The target is KdsC, a 3-deoxy-D-manno-octulosonate 8-phosphate phosphatase from Planctomycetota. The site is mostly helices and loops, where charged side chains surround exposed backbone and small hydrophobic patches.

Target sequence: MTHPAAEQVRLLCLDVDGVLTDGAIRIDDHGIETKAFHVRDGAGIRMWMRLGYRVAIITGRSGNAVMHRARELGIPYVIQGSKSKLDAFRDVLATCDLTASQAAMIGDDLPDLGIMRLCGYPIAVADAVLEVREAAEYVTMRIGGKGAVREAIEHLLRAREEWDDALALYA

The binder is a nanobody, numbered sequentially rather than by an antibody scheme, and starts as: QVQLQESGGGLVEAGGSLRLSCLGSGLISSFRLVGWFRQAPGKEREFVASIVISDGYTNYADSVKGRFTISRDNAKNTVYLQMSSLKPEDTAVYYCAGFRRGRRPVWGQGTQVTVSS

A model of the two together, with the target as the first chain:
Amino acid sequence: MTHPAAEQVRLLCLDVDGVLTDGAIRIDDHGIETKAFHVRDGAGIRMWMRLGYRVAIITGRSGNAVMHRARELGIPYVIQGSKSKLDAFRDVLATCDLTASQAAMIGDDLPDLGIMRLCGYPIAVADAVLEVREAAEYVTMRIGGKGAVREAIEHLLRAREEWDDALALYA
Amino acid sequence: QVQLQESGGGLVEAGGSLRLSCLGSGLISSFRLVGWFRQAPGKEREFVASIVISDGYTNYADSVKGRFTISRDNAKNTVYLQMSSLKPEDTAVYYCAGFRRGRRPVWGQGTQVTVSS
């Protein structure tokens, strides 16, 4: 049984590099950047949204790979290239008409701390830097890009007795 | 206990429209979420659309986005699925389901939608 704060979450905010991916930056000789995403993370994100909850991507980098993945999954809130992740977070909250206490953030590195300290349910991936893991209410067992986002979603759904609802989406 | 009953199914030509209704025998506001699902012959049941009853927030399967609209009318205890630009591959039995935390989902009996070419 987890914290009552998990029950209030309506919005899941995600970093990309080191959270949806393993943190590797793959750039070819033509300057084209590619990213590798995990299929189970994608399935978890769809599950979360189909149960009526929101997802936002907040990343300091810019790139088409993120936009392609977000479109494929149906993620409506994608903020790239922001100089302040915290300002981007506040904009998403205003757009969704939600409070910070109704958001979770999954982070891996120091730029995520502002959101994690303000949100209702901060989550760190297993290979997050120490300060991010220390700020988290929940630290995943899986690392970024290897199912950590799926694990976090399952954790949230179980904490609010909604895992059976998620299973019913596929039954 | 609230029961759900679908109606509005039938035979329609490709490109046509139908509106399905999901009526609750009690307060539909007792559900957090109502979803529409469908099952075509020989296929697994698949998600179509969902709506959060309290605030009206919706989600759609990719295959129906832009063609189907889910809505609710709490005063009438009803959730609707407005289907337009129908295709033969939309042919299926359509089910509505109500979800509550900590309880098994409530399923309707299903309504047949058949789209002819």
């Amino acid at each position: 049984m987890t914290h009552p704060a998990a029950e209030q979450v309506r919005l899941l905010c995600l970093d990309v590099d080191g959270v949806l991916t393993d943190g590797a930056i793959r750039i070819d000789d033509h300057g084209i950047e590619t990213k590798a995403f995990h299929v189970r993370d994608g399935a978890g994100i769809r599950m979360w949204m189909r149960l009526g909850y929101r997802v936002a991507i907040i990343t300091g980098r810019s790139g088409n790979a993120v936009m392609h993945r977000a479109r494929e999954l149906g993620i409506p809130y994608v903020i790239q290239g922001s100089k302040s992740k915290l300002d981007a977070f506040r904009d998403v909250l205003a757009t969704c008409d939600l409070t910070a206490s109704q958001a979770a953030m999954i982070g891996d590195d120091l730029p995520d701390l502002g959101i994690m300290r303000l949100c209702g349910y901060p989550i760190a991936v297993a290979d997050a830097v120490l300060e991010v893991r220390e700020a988290a209410e929940y630290v995943t067992m899986r690392i970024g890009g290897k199912g950590a986002v799926r694990e976090a979603i399952e954790h949230l759904l179980r904490a609010r007795e909604e895992w059976d609802d998620a299973l019913a989406l596929y039954a | 206990q609230v029961q759900l009953q679908e109606s509005g199914g039938g035979l329609v030509e490709a490109g046509g429209s139908l509106r399905l209704s999901c009526l609750g025998s009690g307060l539909i506001s007792s559900f957090r979420l109502v979803g529409w699902f469908r099952q075509a012959p020989g296929k697994e049941r698949e998600f179509v659309a969902s709506i959060v009853i309290s605030d009206g927030y919706t989600n759609y399967a990719d295959s129906v986005k832009g063609r189907f609209t889910i809505s609710r009318d709490n005063a009438k205890n009803t959730v609707y699925l407005q289907m337009s630009s129908l295709k033969p591959e939309d042919t299926a039995v359509y089910y509505c389901a109500g979800f509550r935390r900590g309880r098994r989902p409530v399923w309707g009996q299903g309504t047949q939608v058949t789209v002819s070419s």

All structures and binding changes here come from a model's predictions, with nothing measured. Each round edits the template, the best binder so far.

Round 1 changes leucine 33 to threonine in CDR1 and tyrosine 57 to alanine in CDR2. The leucine rests against target Leu51, and the tyrosine covers target Gly52 and Arg54. Computed binding goes down sharply, and the model cannot place the binder reliably. Both replacements are smaller, so lost packing is a plausible cause.

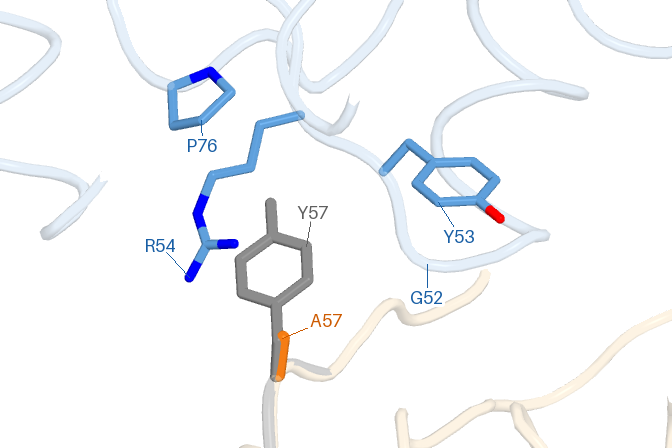
Tyrosine 57 (gray) to alanine (orange), with target Gly52, Tyr53 and Arg54 in blue. Only one of the repeated predictions is pictured each time, with dashes for its possible hydrogen bonds; the discussion ignores those that don't recur across predictions.

Round 2 tries arginine 32 to asparagine in CDR1 and asparagine 59 to threonine in CDR2. The arginine forms a salt bridge with target Glu162 and hydrogen bonds to target Tyr53 and the Leu51 backbone; Asn59 bonds to the backbone of target Met49. The predicted loss is large, leaving no dependable pose. Asparagine probably lacks the reach and charge to replace arginine, though either edit could be responsible.

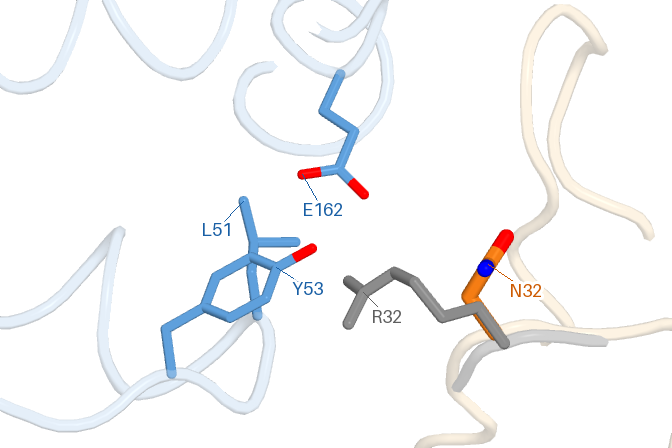
Arginine 32 to asparagine, beside target Leu51, Tyr53 and Glu162.

Round 3 changes asparagine 59 to tyrosine and, in CDR3, arginine 103 to glycine. The asparagine bonds to target Met49, while the arginine only grazes target Asp165. This variant is more likely to bind, by the model, and becomes the template. Tyr59 lies against target Met49 and Arg50 and hydrogen bonds to the Leu73 backbone, while binder Pro105 now meets target Ala168. The ring's breadth and its hydroxyl may explain the gain, although the glycine could contribute.

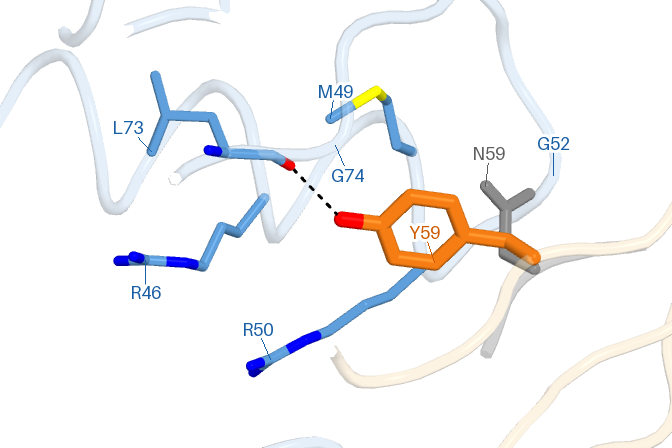
Asparagine 59 to tyrosine, among target Met49, Arg50 and Leu73.

Round 4 edits CDR3 twice: phenylalanine 99 to lysine and arginine 101 to asparagine. The ring leans on target Asp165; the arginine pairs with target Glu7 and Glu162, despite the nearby positive charges of Arg10 and Arg160. The edits are predicted to diminish binding greatly, and no trustworthy complex emerges. Giving up both aromatic packing and salt bridges may unmoor the loop.

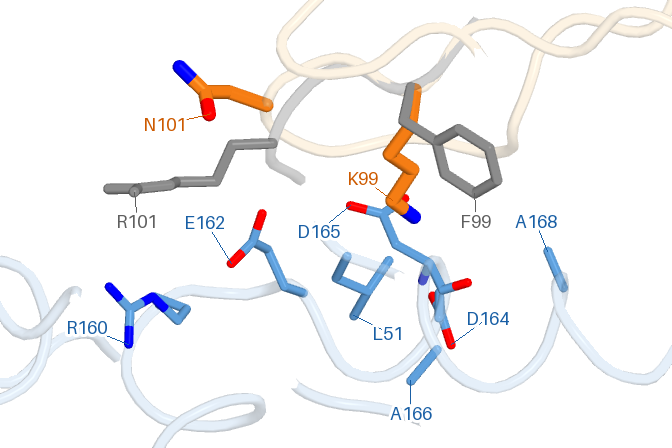
Arginine 101 to asparagine and phenylalanine 99 to lysine, with target Arg160, Glu162 and Asp165.

Round 5 takes leucine 33 to phenylalanine and, in CDR2, valine 52 to tyrosine. The original side chains touch target Leu51 and Gly52, respectively. The result is far inferior by the score, with its placement uncertain. There may be too little room for rings so close to the target backbone.

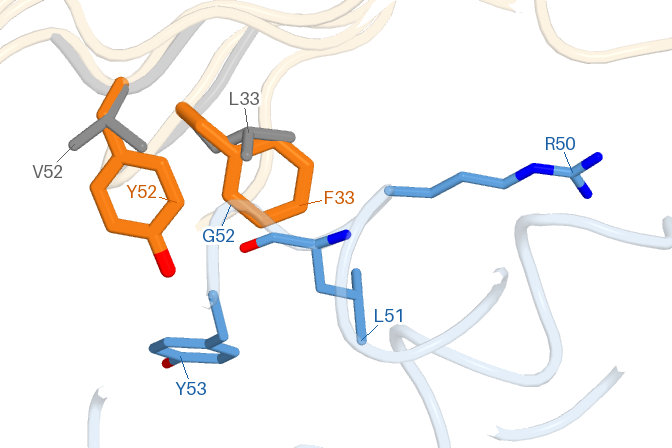
Leucine 33 to phenylalanine and valine 52 to tyrosine, around target Leu51 and Gly52.

Round 6 changes tyrosine 57 to asparagine and proline 105 to threonine. The tyrosine covers target Gly52 and Arg54, and the CDR3 proline sits on target Ala168. A large predicted loss follows. Asn57 hydrogen bonds to the backbone of target Gly52, Thr105 merely brushes target Asp165 and Ala168, and binder Arg101 stops packing against target Arg160. The new bond apparently cannot repay the lost packing.

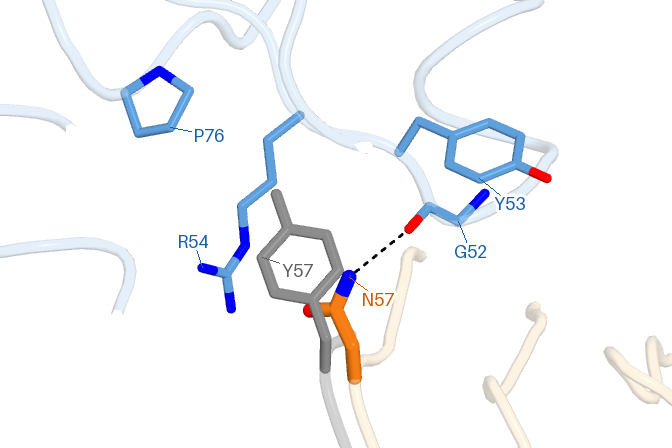
Tyrosine 57 to asparagine, near target Gly52 and Arg54.

Round 7 pairs serine 50 to lysine with tyrosine 57 to tryptophan, both in CDR2. The serine hydrogen bonds to the backbone of target Arg50, and the tyrosine lies over target Gly52 and Arg54. Computed binding drops steeply, without a settled pose. A long lysine may not fit the serine's space, but this pair cannot separate the two effects.

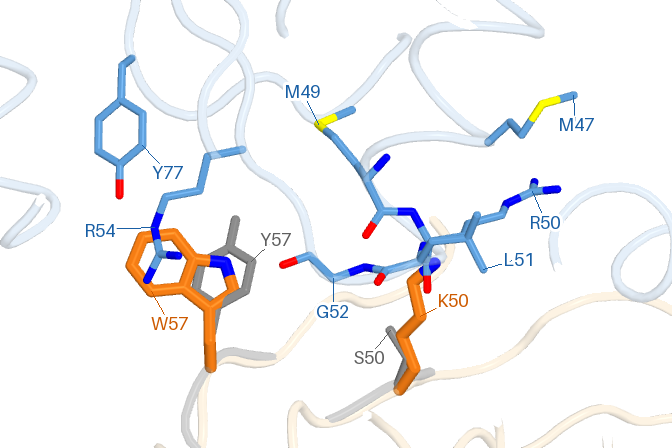
Tyrosine 57 to tryptophan and serine 50 to lysine, with target Arg50, Gly52 and Arg54.

Round 8 changes aspartate 55 to tyrosine in CDR2 and proline 105 to aspartate. Asp55 hardly reaches target Arg54, while the proline contacts target Ala168. By the model, the variant is much less likely to bind, and its contacts are unresolved. An aspartate at 105 may be unwelcome near target Asp164 and Asp165.

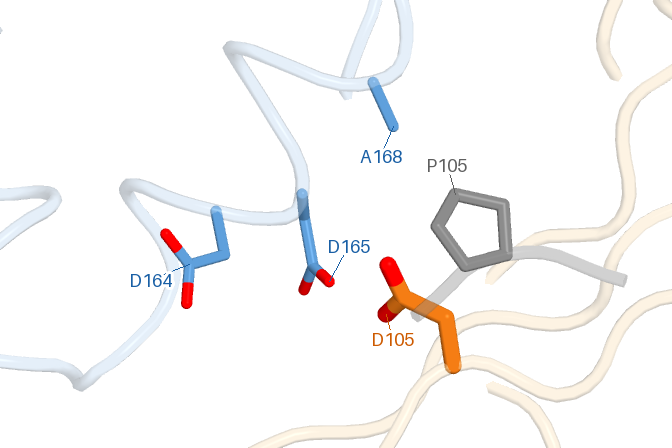
Proline 105 to aspartate, beside target Asp164, Asp165 and Ala168.

Round 9 tries tyrosine 59 to arginine and proline 105 to isoleucine. The tyrosine engages target Met49, Arg50 and Leu73, and the proline target Ala168. The predicted loss is severe, and no reliable arrangement appears. Repulsion between the new arginine and target Arg46 and Arg50 is one possible cause.

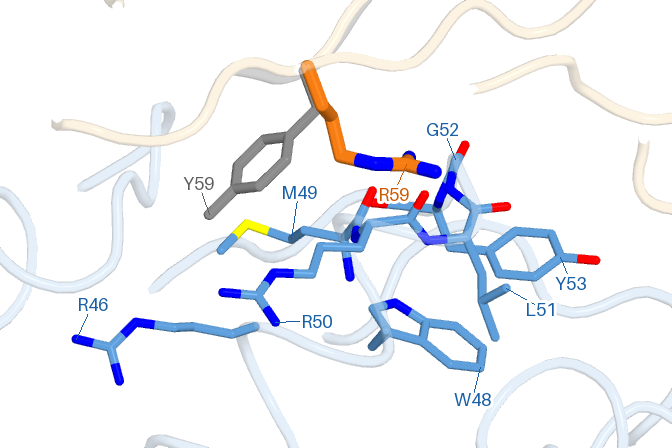
Tyrosine 59 to arginine, near target Arg46, Met49 and Arg50.

Round 10 combines tyrosine 59 to threonine with arginine 101 to leucine. The tyrosine spans target Met49, Arg50 and Leu73; the arginine bridges target Glu7 and Glu162. Computed binding falls far, and the pose is indeterminate. Threonine is probably too short for that span, and leucine cannot form salt bridges.

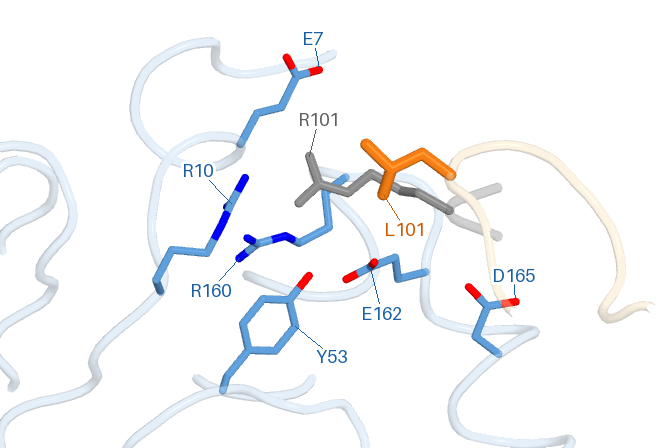
Arginine 101 to leucine, among target Glu7, Arg160 and Glu162.

Round 11 changes leucine 33 to tryptophan, at the contact with target Leu51, and tyrosine 59 to leucine, at the contact with target Met49, Arg50 and Leu73. By the score it is greatly inferior, with no credible docking. Crowding at 33 or the missing ring and hydroxyl at 59 could account for this.

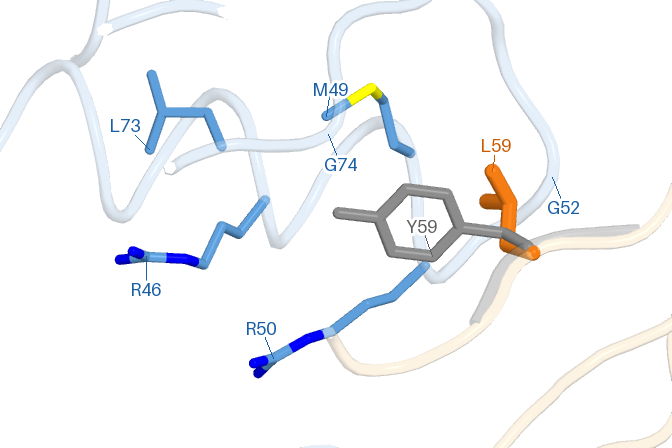
Tyrosine 59 to leucine, with target Met49, Arg50 and Leu73.

Round 12 takes leucine 33 to isoleucine and glycine 102 to aspartate. The leucine touches target Leu51; in the starting complex, the CDR3 glycine bonds backbone to backbone with target Glu161. Binding is predicted to diminish sharply, and the binder's position is unclear. Isoleucine's branching may fit poorly, or aspartate may strain the loop beside an acidic surface.

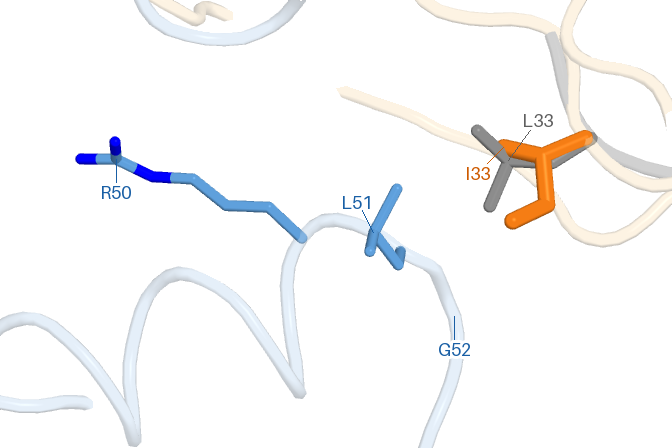
Leucine 33 to isoleucine, beside target Arg50, Leu51 and Gly52.

Round 13 tries leucine 33 to valine and aspartate 55 to glutamate. The leucine rests on target Leu51, and the aspartate skims target Arg54. Computed binding goes down. Glu55 gains a salt bridge to target Arg54, but Val33 makes only glancing contact and binder Tyr57 loses its packing on target Gly52. Close packing seems to matter more here than the added charge pair.

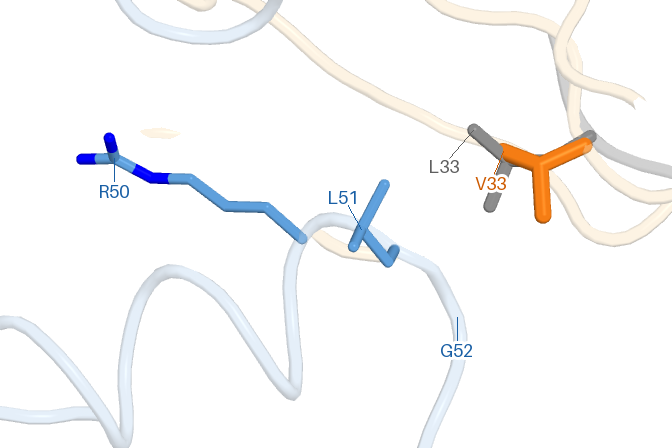
Leucine 33 to valine, with target Arg50, Leu51 and Gly52.

Round 14 changes arginine 32 to tryptophan and tyrosine 57 to aspartate. The arginine links target Leu51, Tyr53 and Glu162, while the tyrosine covers target Gly52 and Arg54. The model finds this variant far less likely to bind and offers no firm pose. Removing a polar network and an aromatic surface together is the likely reason.

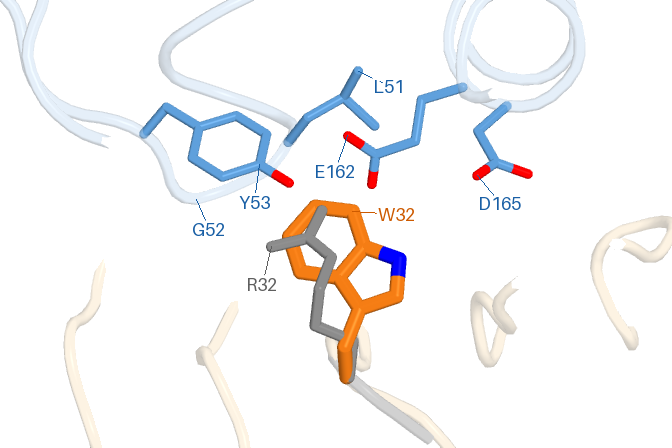
Arginine 32 to tryptophan, near target Leu51, Tyr53 and Glu162.

Round 15 combines valine 52 to threonine with tyrosine 57 to tryptophan. Both old residues touch target Gly52, and the tyrosine also meets target Arg54. The pair is predicted to boost binding and joins the template. The new residues keep those contacts, binder Asp55 forms a salt bridge with target Arg54, and the backbone of binder Gly102 bonds to target Asp165. Threonine's valine-like shape and tryptophan's broader ring plausibly suit this surface. In hindsight, lysine is the likelier culprit in round 7.

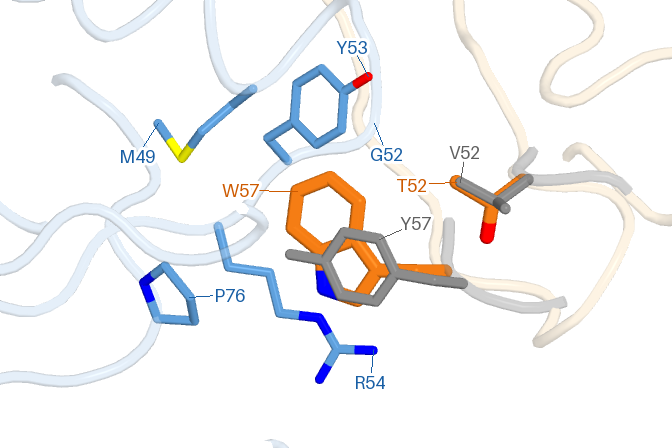
Tyrosine 57 to tryptophan and valine 52 to threonine, around target Gly52 and Arg54.

Round 16 changes aspartate 55 to proline and arginine 104 to glycine. The aspartate pairs with target Arg54, while the CDR3 arginine has no lasting contact. The variant is superior by the score, and both edits are carried forward. Pro55 has no steady partner, but the Gly104 backbone bonds to target Asp165. Binder Trp57 trades target Gly52 for Arg10 and Leu98, and the backbone of binder Thr58 bonds to target Arg54. Rigid proline and flexible glycine may reshape their loops enough to outweigh the lost salt bridge.

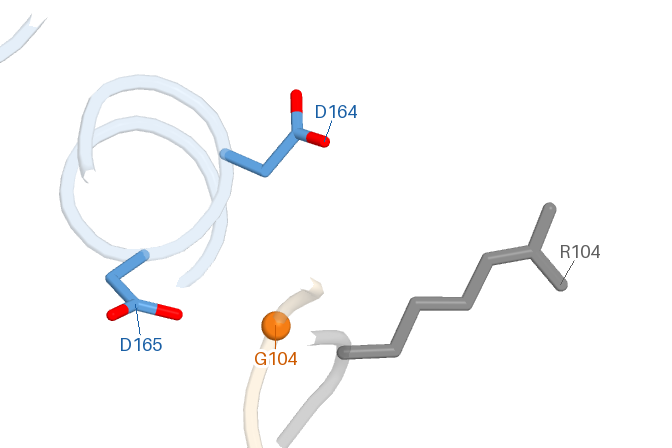
Arginine 104 to glycine, beside target Asp164 and Asp165.

Round 17 tries tyrosine 59 to leucine and phenylalanine 99 to tyrosine. Tyr59 now contacts target Met49, Arg50, Leu73 and Gly74, and Phe99 lies against target Leu51 and Asp165. The outcome is a large predicted loss. Tyr99 keeps its contacts, but Leu59 retains only target Met49 and Arg50, and binder Ser50 loses its bond to target Arg50. The missing hydrogen bonds to the target backbone probably matter, though the added hydroxyl at 99 may also cost something.

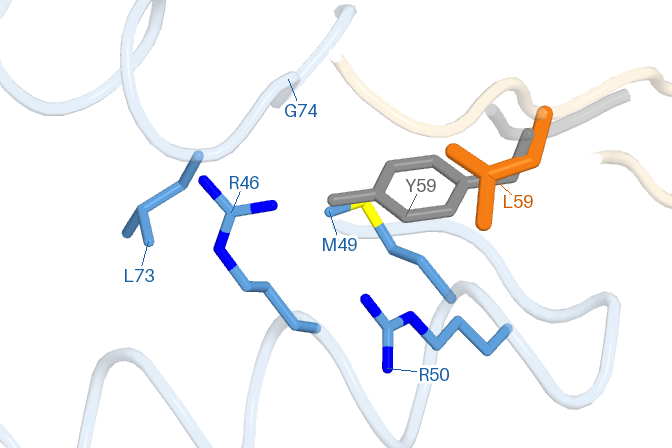
Tyrosine 59 to leucine, among target Met49, Arg50, Leu73 and Gly74.

The best design is the template from round 16, which by the model is far more likely to bind than the start. It carries Thr52, Pro55, Trp57, Tyr59, Gly103 and Gly104.

Final sequence: QVQLQESGGGLVEAGGSLRLSCLGSGLISSFRLVGWFRQAPGKEREFVASITISPGWTYYADSVKGRFTISRDNAKNTVYLQMSSLKPEDTAVYYCAGFRRGGGPVWGQGTQVTVSS

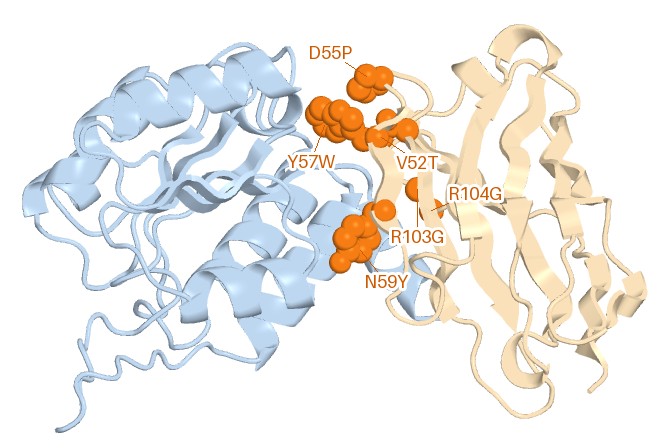
The final complex, with the target pale blue, the binder pale orange and side chains that differ from the start as orange spheres.

The predictions favor a binder that grips the target from Met49 to Arg54, although paired edits leave each position's share uncertain. On the binder, they favor arginine at 32 for its polar network, leucine at 33 for packing, compact residues at 50 and 52, a large aromatic at 57, and tyrosine at 59 to reach the backbone of target Leu73. In CDR3 they favor phenylalanine at 99, arginine at 101 facing target Glu162, glycines whose backbone can approach target Asp165, and proline at 105. They argue against reshaping the side chain at 33, adding bulk at 50 or 52, removing the rings at 57 or 59, and placing acidic residues at 102 or 105.